# An antibody Fv against a bacterial DUF433 protein

The surface this antibody covers is a stretch of short helices and connecting loops, edged by both ends of the target chain, where aromatic and aliphatic side chains lie among charged ones. The target is a bacterial DUF433 domain-containing protein, or possibly one domain of it.

Target sequence: MKGARTMQAVASWISKKADRCGGDACIRDTRIPVWVLVGYRRLGTTDHEILRAYPTLLAGDLEAAWDYLAKNPEEIATAIRENQEGADGFVE

Starting Fv: VH: EVQLVQSGAEVKKPGSSVKVSCKASGYDITYNVSHWVRQAPGQSLEWIGYIFNFDTNTDYNQKFKNRATLTVDNPTNTAYMELSSLRSEDTAFYYCVNITARDDYWGQGTLVTVSS VL: DIQLTQSPSTLSASVGDRVTITCRASESLPYLDGDSLTWFQQKPGKAPKLLMYAASTLGSGVPSRFSGSGSGTEFTLTISSLQPDDFATYYCQQELSLPTSFGQGTKVEVK

Co-folded model of the target and the binder:
């Protein structure tokens, strides 16, 4: 199998479990929180740039993340706000 | 300013191990991936593997899978690469690389020399 | 695994010259908006510097005299008017599949 990041037939999903990512919505079993990806998107980062930064993500994963954001905007906004109040966050 | 600062050069005997550190400053590595790449003098680059810093999942180039170990210490913002069973052909500059969604950050490189 | 072959291995050029470097992949590198092909510049004693990704997208702070083209298995890096700062070694990298891999490099040196 070649091109697993772009040509893999693996279905994308969002998981939300108390014992993973502190209960935040995450991409499949990767433990990458949706709010992190949305944070980058808010800064103007392209999908390609995000996929390059996270080798375990598939292109379909971003589509799933953006669909989740569209359906749960207040949840994601809250997660971003709560995680930006501490030492966590993006490189300036 | 974002910086990746690696530990100093090492001279090692065949059969021993080396552990290279990579301390980040100016950003929190927790939600990023740390890659390790090496370059023998005068040669091209070779990918060793990556570690996903917040969940410590790793993936390795098959060439190194039984000898390389990638770890991270998130509280100190430091990633580590250990290479065991060293041979002369492991003589190289070893680089940590953090590819963020905003830029690529490279450490300054660590020369590891393996000689008897 | 995907092998990358660069040509030429060494290129002698003068300031002001148009320089073209080729990277050939053993397999097609299709991706979203561009192929998964990255270019780096490296000067002696320094870490590589990102020049270009997605075959044609300039990295941050990279001068516009650098451009990339190609798709599938054939890619080129072009410097439209070589500057003194551009004498360096250039590497292509594929990021489509693991293990990610690099070309052998093209050294651009003073004629």
């Amino acid at each position: 199998m070649k091109g697993a990041r772009t040509m893999q037939a693996v279905a994308s999903w969002i998981s939300k479990k108390a014992d993973r990512c502190g209960g935040d919505a995450c991409i499949r079993d990767t433990r990458i929180p949706v709010w992190v990806l949305v944070g980058y998107r808010r800064l103007g980062t392209t999908d390609h740039e995000i996929l390059r930064a996270y080798p375990t993500l598939l292109a379909g994963d971003l589509e799933a993340a953006w669909d989740y954001l569209a359906k749960n905007p207040e949840e994601i906004a809250t997660a971003i706000r709560e995680n930006q109040e501490g030492a966590d966050g993006f490189v300036e | 300013e974002v910086q990746l600062v690696q530990s100093g050069a090492e001279v090692k005997k065949p059969g021993s191990s080396v552990k290279v550190s990579c301390k980040a400053s100016g950003y929190d590595i927790t939600y990023n991936v740390s890659h390790w790449v090496r370059q023998a003098p005068g040669q091209s680059l070779e990918w060793i593997g990556y570690i996903f810093n917040f969940d410590t999942n790793t993936d390795y180039n098959q060439k190194f899978k039984n000898r390389a170990t990638l770890t991270v210490d998130n509280p100190t913002n430091t990633a580590y690469m250990e290479l065991s069973s060293l041979r002369s052909e492991d003589t190289a500059f070893y680089y940590c690389v953090n590819i963020t969604a905003r830029d690529d950050y490279w450490g300054q490189g660590t020369l590891v020399t393996v000689s008897s | 695994d995907i092998q990358l072959t660069q040509s030429p291995s060494t290129l002698s050029a003068s300031v002001g010259d148009r320089v073209t470097i080729t990277c050939r992949a053993s397999e097609s590198l299709p991706y979203l908006d561009g192929d998964s092909l990255t270019w780096f510049q490296q000067k002696p004693g320094k870490a590589p510097k990102l020049l270009m990704y997605a075959a044609s997208t300039l990295g941050s702070g990279v001068p516009s005299r650098f451009s990339g083209s190609g798709s599938g298995t054939e890619f080129t890096l072009t410097i439209s008017s070589l500057q003194p700062d551009d004498f360096a070694t250039y590497y292509c990298q594929q990021e489509l599949s693991l293990p990610t891999s690099f070309g052998q490099g093209t050294k651009v040196e003073v004629k």

All structures and binding outcomes here are computed predictions, and none comes from an assay. Residues are numbered sequentially along each chain, not by an antibody convention. Each mutant is compared with the parent, the best design up to that point.

## The heavy-chain loops

Heavy-chain Tyr50Asn replaces a CDR-H2 ring with a small amide. The starting Fv has no reliable placement on the target, so the tyrosine's contacts are unknown. The mutant ranks worse and is dropped. Its placement is also uncertain, leaving no structural explanation.

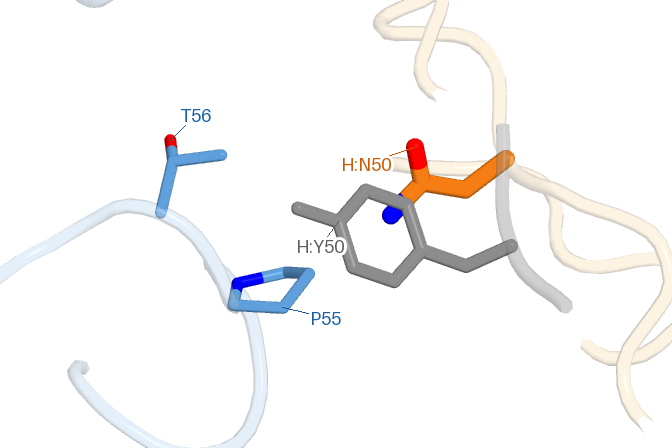
Heavy-chain Tyr50Asn with target Pro55 and Thr56; in the close-ups the old side chain is gray, the new one orange and target residues blue. These views use one predicted model apiece and draw its polar contacts as dashes; a bond that most other predictions lack is treated as absent in the text.

Heavy-chain Tyr31Phe removes a hydroxyl in CDR-H1, again with no contacts to go on. Predicted affinity holds level, and the parent stays. The complex remains too ill-defined to say much about the hydroxyl.

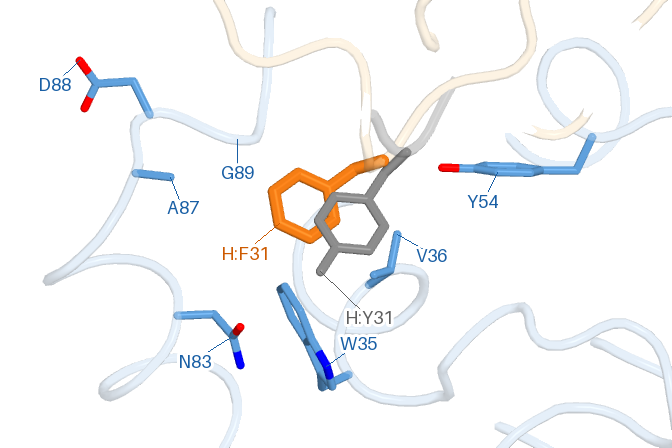
Heavy-chain Tyr31Phe with target Trp35, Val36 and Tyr54.

Heavy-chain Phe52Trp enlarges a CDR-H2 ring whose partners are likewise unknown. It is predicted to impair binding and is discarded. The indole may be too bulky, but without a settled structure that is a guess.

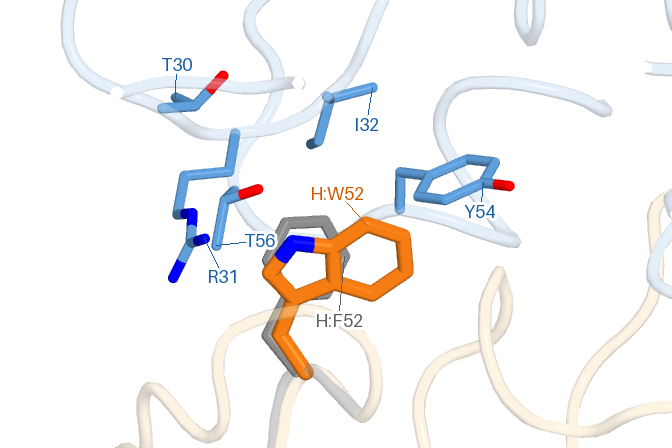
Heavy-chain Phe52Trp with target Arg31, Ile32 and Tyr54.

In the same loop of the same unplaced parent, heavy-chain Phe54Ala cuts a ring back to a methyl. The modelled interaction gets much stronger, and this mutant becomes the parent. The Fv now has a defined position, yet the alanine makes no consistent target contact. Perhaps the phenylalanine obstructs docking.

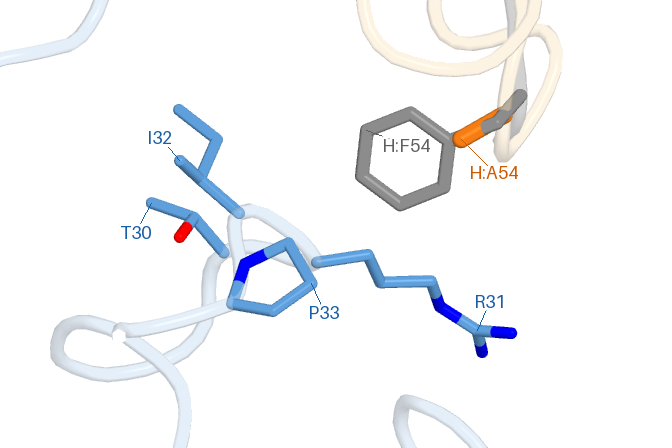
Heavy-chain Phe54Ala with target Thr30, Arg31, Ile32 and Pro33.

Heavy-chain Ala101Pro alters a CDR-H3 residue resting against target Tyr40 and Ile50. Predicted affinity rises sharply, and the mutation is carried forward. Proline keeps both partners and adds target Thr45, Ala53 and Tyr54, while heavy-chain Asn32 gains a hydrogen bond to that Tyr54. The ring probably fills this largely nonpolar hollow better than a methyl, and may also stiffen the loop.

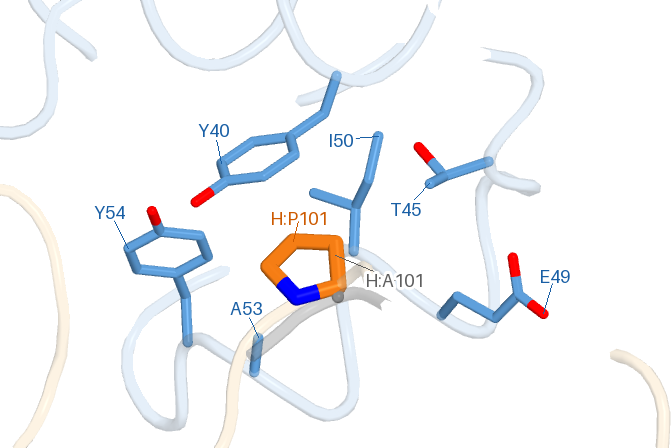
Heavy-chain Ala101Pro with target Tyr40, Thr45, Ile50, Ala53 and Tyr54.

## CDR-L3 and CDR-H2

Light-chain Leu96Tyr changes a CDR-L3 residue with no regular partner on the target. The mutant ranks about the same and is not kept. The tyrosine reaches target Met1, but light-chain Tyr31 leaves target His48, so the two may cancel.

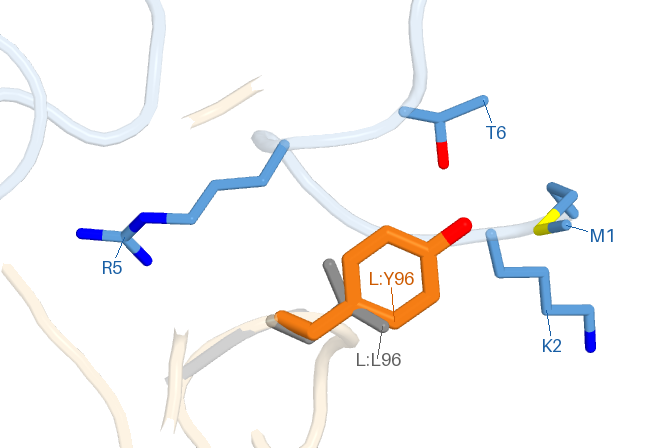
Light-chain Leu96Tyr with target Met1, Lys2 and Arg5.

Next door, light-chain Ser97Asn swaps another residue that lacks a lasting contact. The change is computed to be neutral, and serine stays. Asparagine finds no partner either, which probably explains the indifference.

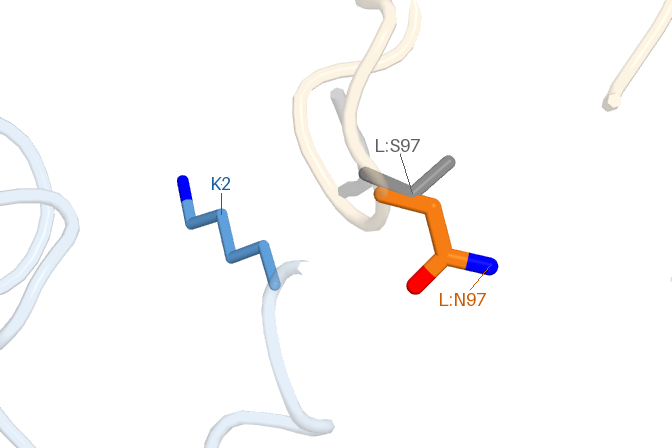
Light-chain Ser97Asn with target Lys2.

Heavy-chain Phe52Tyr/light-chain Thr100Tyr changes both chains. The phenylalanine lies against target Arg31, Ile32 and Tyr54, while the threonine has no persistent contact. The pair is predicted to improve binding and becomes the parent. Heavy-chain Tyr52 retains the packing and hydrogen-bonds to the backbone of target Arg31; light-chain Tyr100 only grazes target Pro55. Heavy-chain Asn32 loses its bond to target Tyr54, and light-chain Leu32 leaves target Ala59. The new hydrogen bond is a plausible source of the gain, but neither mutation is tested alone.

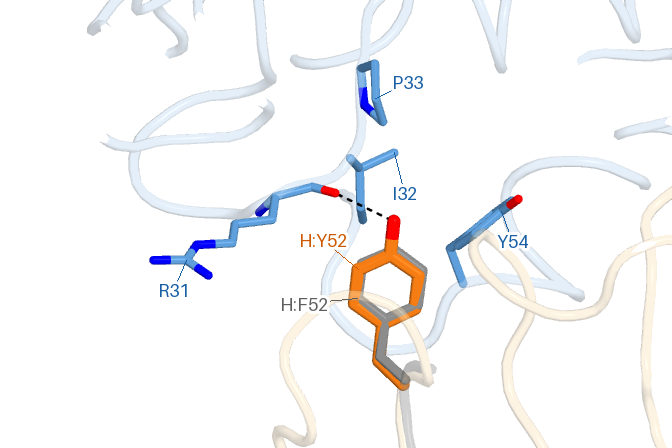
Heavy-chain Phe52Tyr with target Arg31, Ile32, Pro33 and Tyr54.

## Around target Arg52 and the chain ends

Light-chain Thr38Arg lengthens a CDR-L1 residue that just brushes target Arg52. The modelled interaction gets weaker, so threonine is retained. The new arginine puts positive charge near target Arg52, which loses its packing with heavy-chain Ile99 and light-chain Tyr53. Repulsion is the likely cause, and the heavy chain's new contacts with target Ala53 and Tyr54 do not appear to compensate.

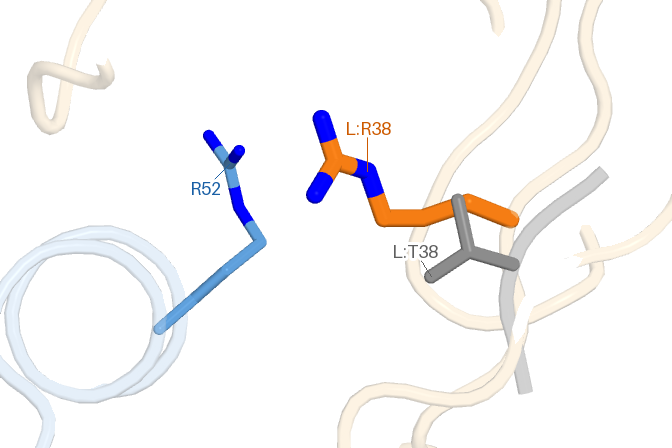
Light-chain Thr38Arg with target Arg52.

Heavy-chain Asp28Phe replaces a CDR-H1 acid that skims target Ala87, Asp88 and Gly89. Predicted affinity is essentially unchanged, and the parent stands. The ring settles against target Ala87 and Asp88, but this C-terminal loop may be too mobile to reward the extra packing.

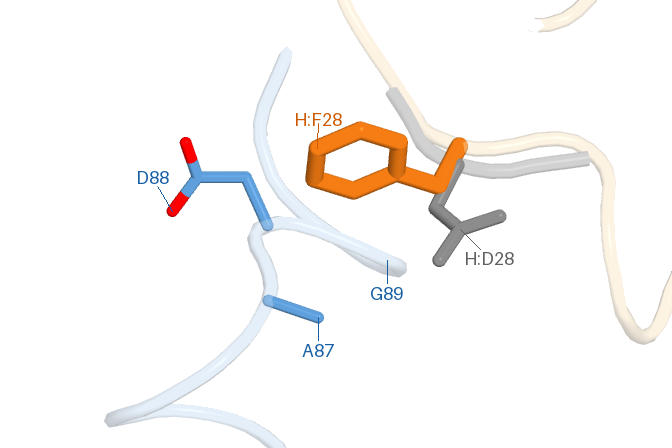
Heavy-chain Asp28Phe with target Ala87, Asp88 and Gly89.

Light-chain Tyr53Asn/Leu98Phe alters two engaged residues. The framework tyrosine hydrogen-bonds to target Glu49 and packs against it and Arg52; the CDR-L3 leucine lies on target Met1, with a hydrogen bond between their backbones. The double mutant ranks level with the parent and is set aside. The asparagine has only glancing contacts, while the phenylalanine meets target Lys2, Gly3 and Pro55. Losses and gains may balance, or neither site may matter much.

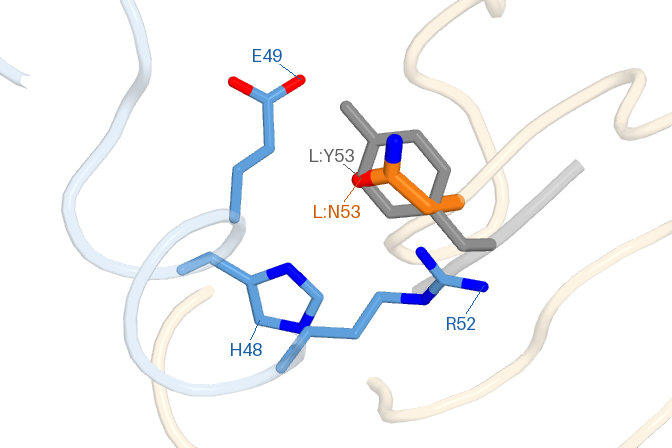
Light-chain Tyr53Asn with target His48, Glu49 and Arg52.

Heavy-chain Tyr27His/light-chain Glu95Val removes a CDR-H1 ring lying on target Val91 and a CDR-L3 salt bridge to target Arg52. The modelled interaction is about as strong as before, and the parent remains. Histidine scarcely reaches Val91, valine has no stable partner, and heavy-chain Ile99 slips off Arg52. Heavy-chain Val33 gains target Tyr54, but the contacts do not really explain why the losses cost so little.

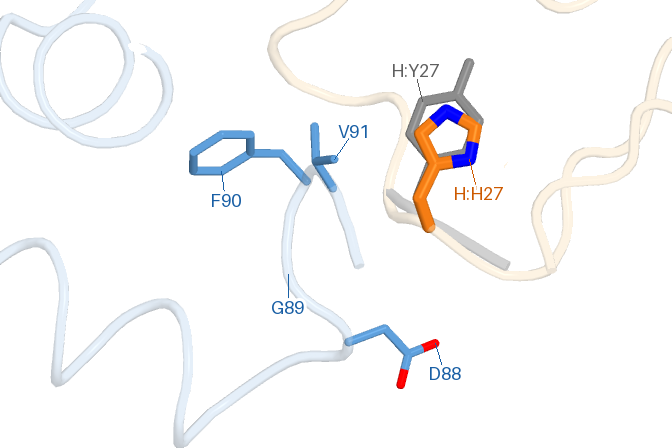
Heavy-chain Tyr27His with target Gly89, Phe90 and Val91.

Light-chain Tyr53Leu, on its own, revisits the tyrosine that engages target Glu49 and Arg52. It is computed to be neither favorable nor unfavorable and is not adopted. Leucine loses the hydrogen bond and only brushes target His48 and Arg52, while light-chain Tyr31 picks up target Leu51. With the asparagine result, this suggests the tyrosine is dispensable.

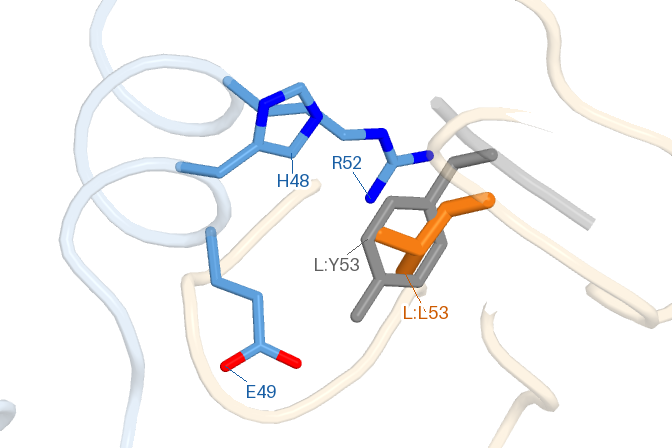
Light-chain Tyr53Leu with target His48, Glu49 and Arg52.

Light-chain Leu96Tyr returns in the present parent, where the leucine's backbone hydrogen-bonds to that of target Gly3. Again predicted affinity hardly moves, and leucine stays. The tyrosine bonds to the Gly3 backbone and packs against target Gly3 and Ala4. A flexible N-terminus would explain why such contacts earn little.

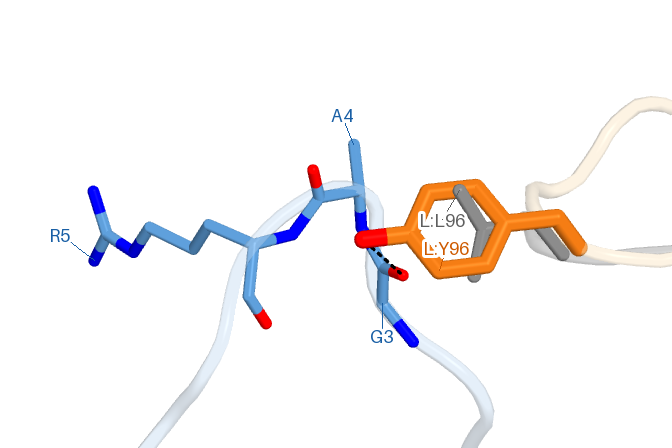
Light-chain Leu96Tyr with target Gly3, Ala4 and Arg5.

Light-chain Tyr31Gly strips a CDR-L1 side chain that has no steady hold on the target in this parent. The mutant ranks about equally and is not taken forward. Glycine makes no regular contact either, though light-chain Leu32 now meets target Asp47. The ring seems to contribute little.

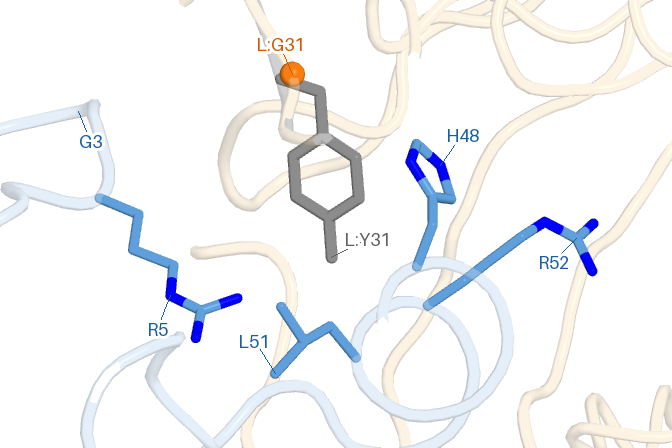
Light-chain Tyr31Gly with target Arg5, His48, Leu51 and Arg52.

## CDR-H1, CDR-L3 and CDR-H2

Heavy-chain Tyr31Arg replaces a ring that lies across target Pro33, Trp35 and Val36, at a position whose backbone hydrogen-bonds to target Tyr54. Predicted affinity falls steeply, and tyrosine is kept. Arginine preserves the backbone bond but packs only against Trp35. Heavy-chain Tyr27, Pro101 and Arg102 also lose target Val91, Tyr54 and Leu43, respectively. A flexible, charged side chain probably covers this hydrophobic patch poorly; the neutral phenylalanine result fits a need for a ring, though it comes from an uncertain complex.

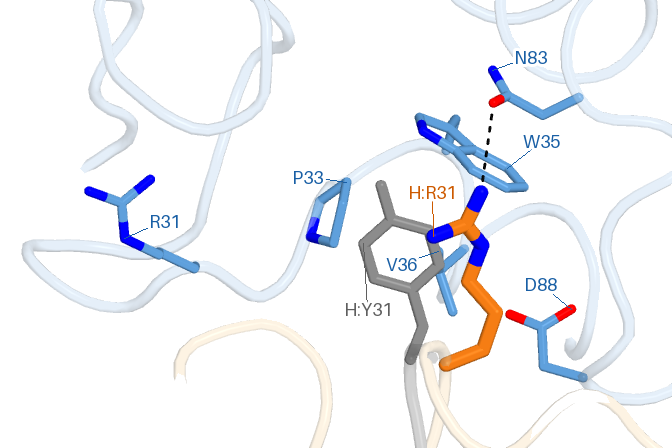
Heavy-chain Tyr31Arg with target Pro33, Trp35 and Val36.

Light-chain Glu95Asp shortens the acid that packs against target Arg52 and forms a salt bridge with it. The change is computed to make little difference, so glutamate remains. Aspartate bridges to both target Arg52 and Arg5. Since valine is also tolerated here in a double mutant, these charge pairs probably add little.

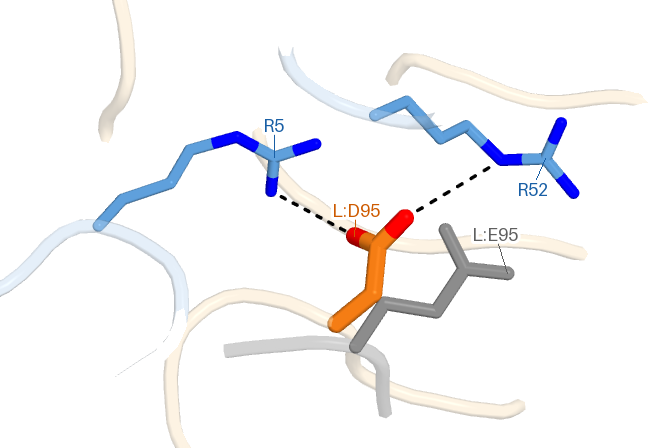
Light-chain Glu95Asp with target Arg5 and Arg52.

Heavy-chain Tyr50Ile exchanges the ring resting on target Pro55 for a branched aliphatic side chain. The mutant ranks far worse and is rejected. Isoleucine still touches Pro55, but heavy-chain Val33 loses that proline, and heavy-chain Tyr52 loses its packing and hydrogen bond with target Arg31, despite gaining target Thr56. As asparagine is also computed to be unfavorable, the ring probably both suits the proline and positions its neighbors.

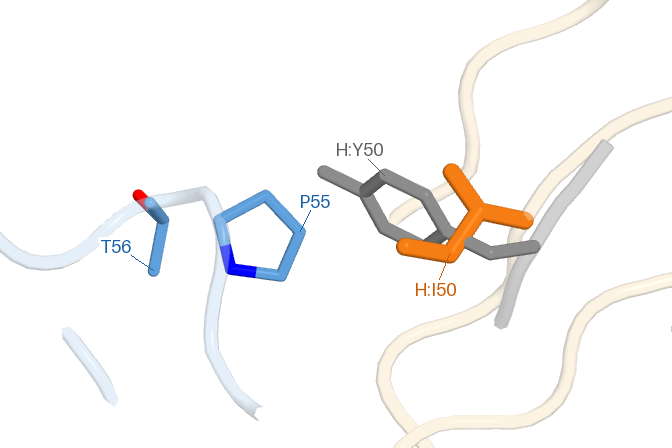
Heavy-chain Tyr50Ile with target Pro55 and Thr56.

## What the target asks of a binder

The best design carries heavy-chain Phe52Tyr/Phe54Ala/Ala101Pro and light-chain Thr100Tyr. It ranks far better than the start, and its interface is predicted with confidence.

Final Fv: VH: EVQLVQSGAEVKKPGSSVKVSCKASGYDITYNVSHWVRQAPGQSLEWIGYIYNADTNTDYNQKFKNRATLTVDNPTNTAYMELSSLRSEDTAFYYCVNITPRDDYWGQGTLVTVSS VL: DIQLTQSPSTLSASVGDRVTITCRASESLPYLDGDSLTWFQQKPGKAPKLLMYAASTLGSGVPSRFSGSGSGTEFTLTISSLQPDDFATYYCQQELSLPYSFGQGTKVEVK

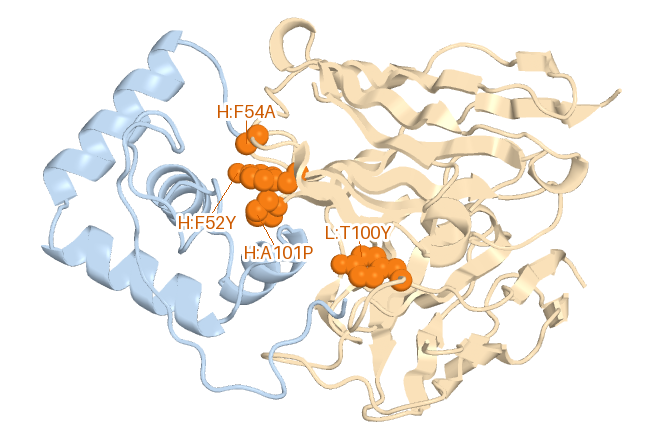
The whole final complex, with the target pale blue, the binder pale orange and side chains that differ from the start as orange spheres.

The predictions favor an interface carried by the heavy chain. They prefer proline at position 101, among target Tyr40, Thr45, Ile50, Ala53 and Tyr54; an aromatic ring at 31, over target Pro33, Trp35 and Val36; and tyrosine at 50, against target Pro55. Small alanine suits position 54. Tyrosine at 52, bonded to the target Arg31 backbone, is favored in combination with light-chain Tyr100. Heavy-chain Arg102, against target Tyr40 and Leu43, and heavy-chain Asp104, paired with target Arg52, also contribute contacts but are untested.

Light-chain positions 31, 53 and 95 to 98 appear tolerant, and extra contacts with the target's chain ends bring no predicted gain. The models argue against bulk at heavy-chain 54, tryptophan at heavy-chain 52, losing the rings at heavy-chain 31 or 50, and placing positive charge at light-chain 38, beside target Arg52.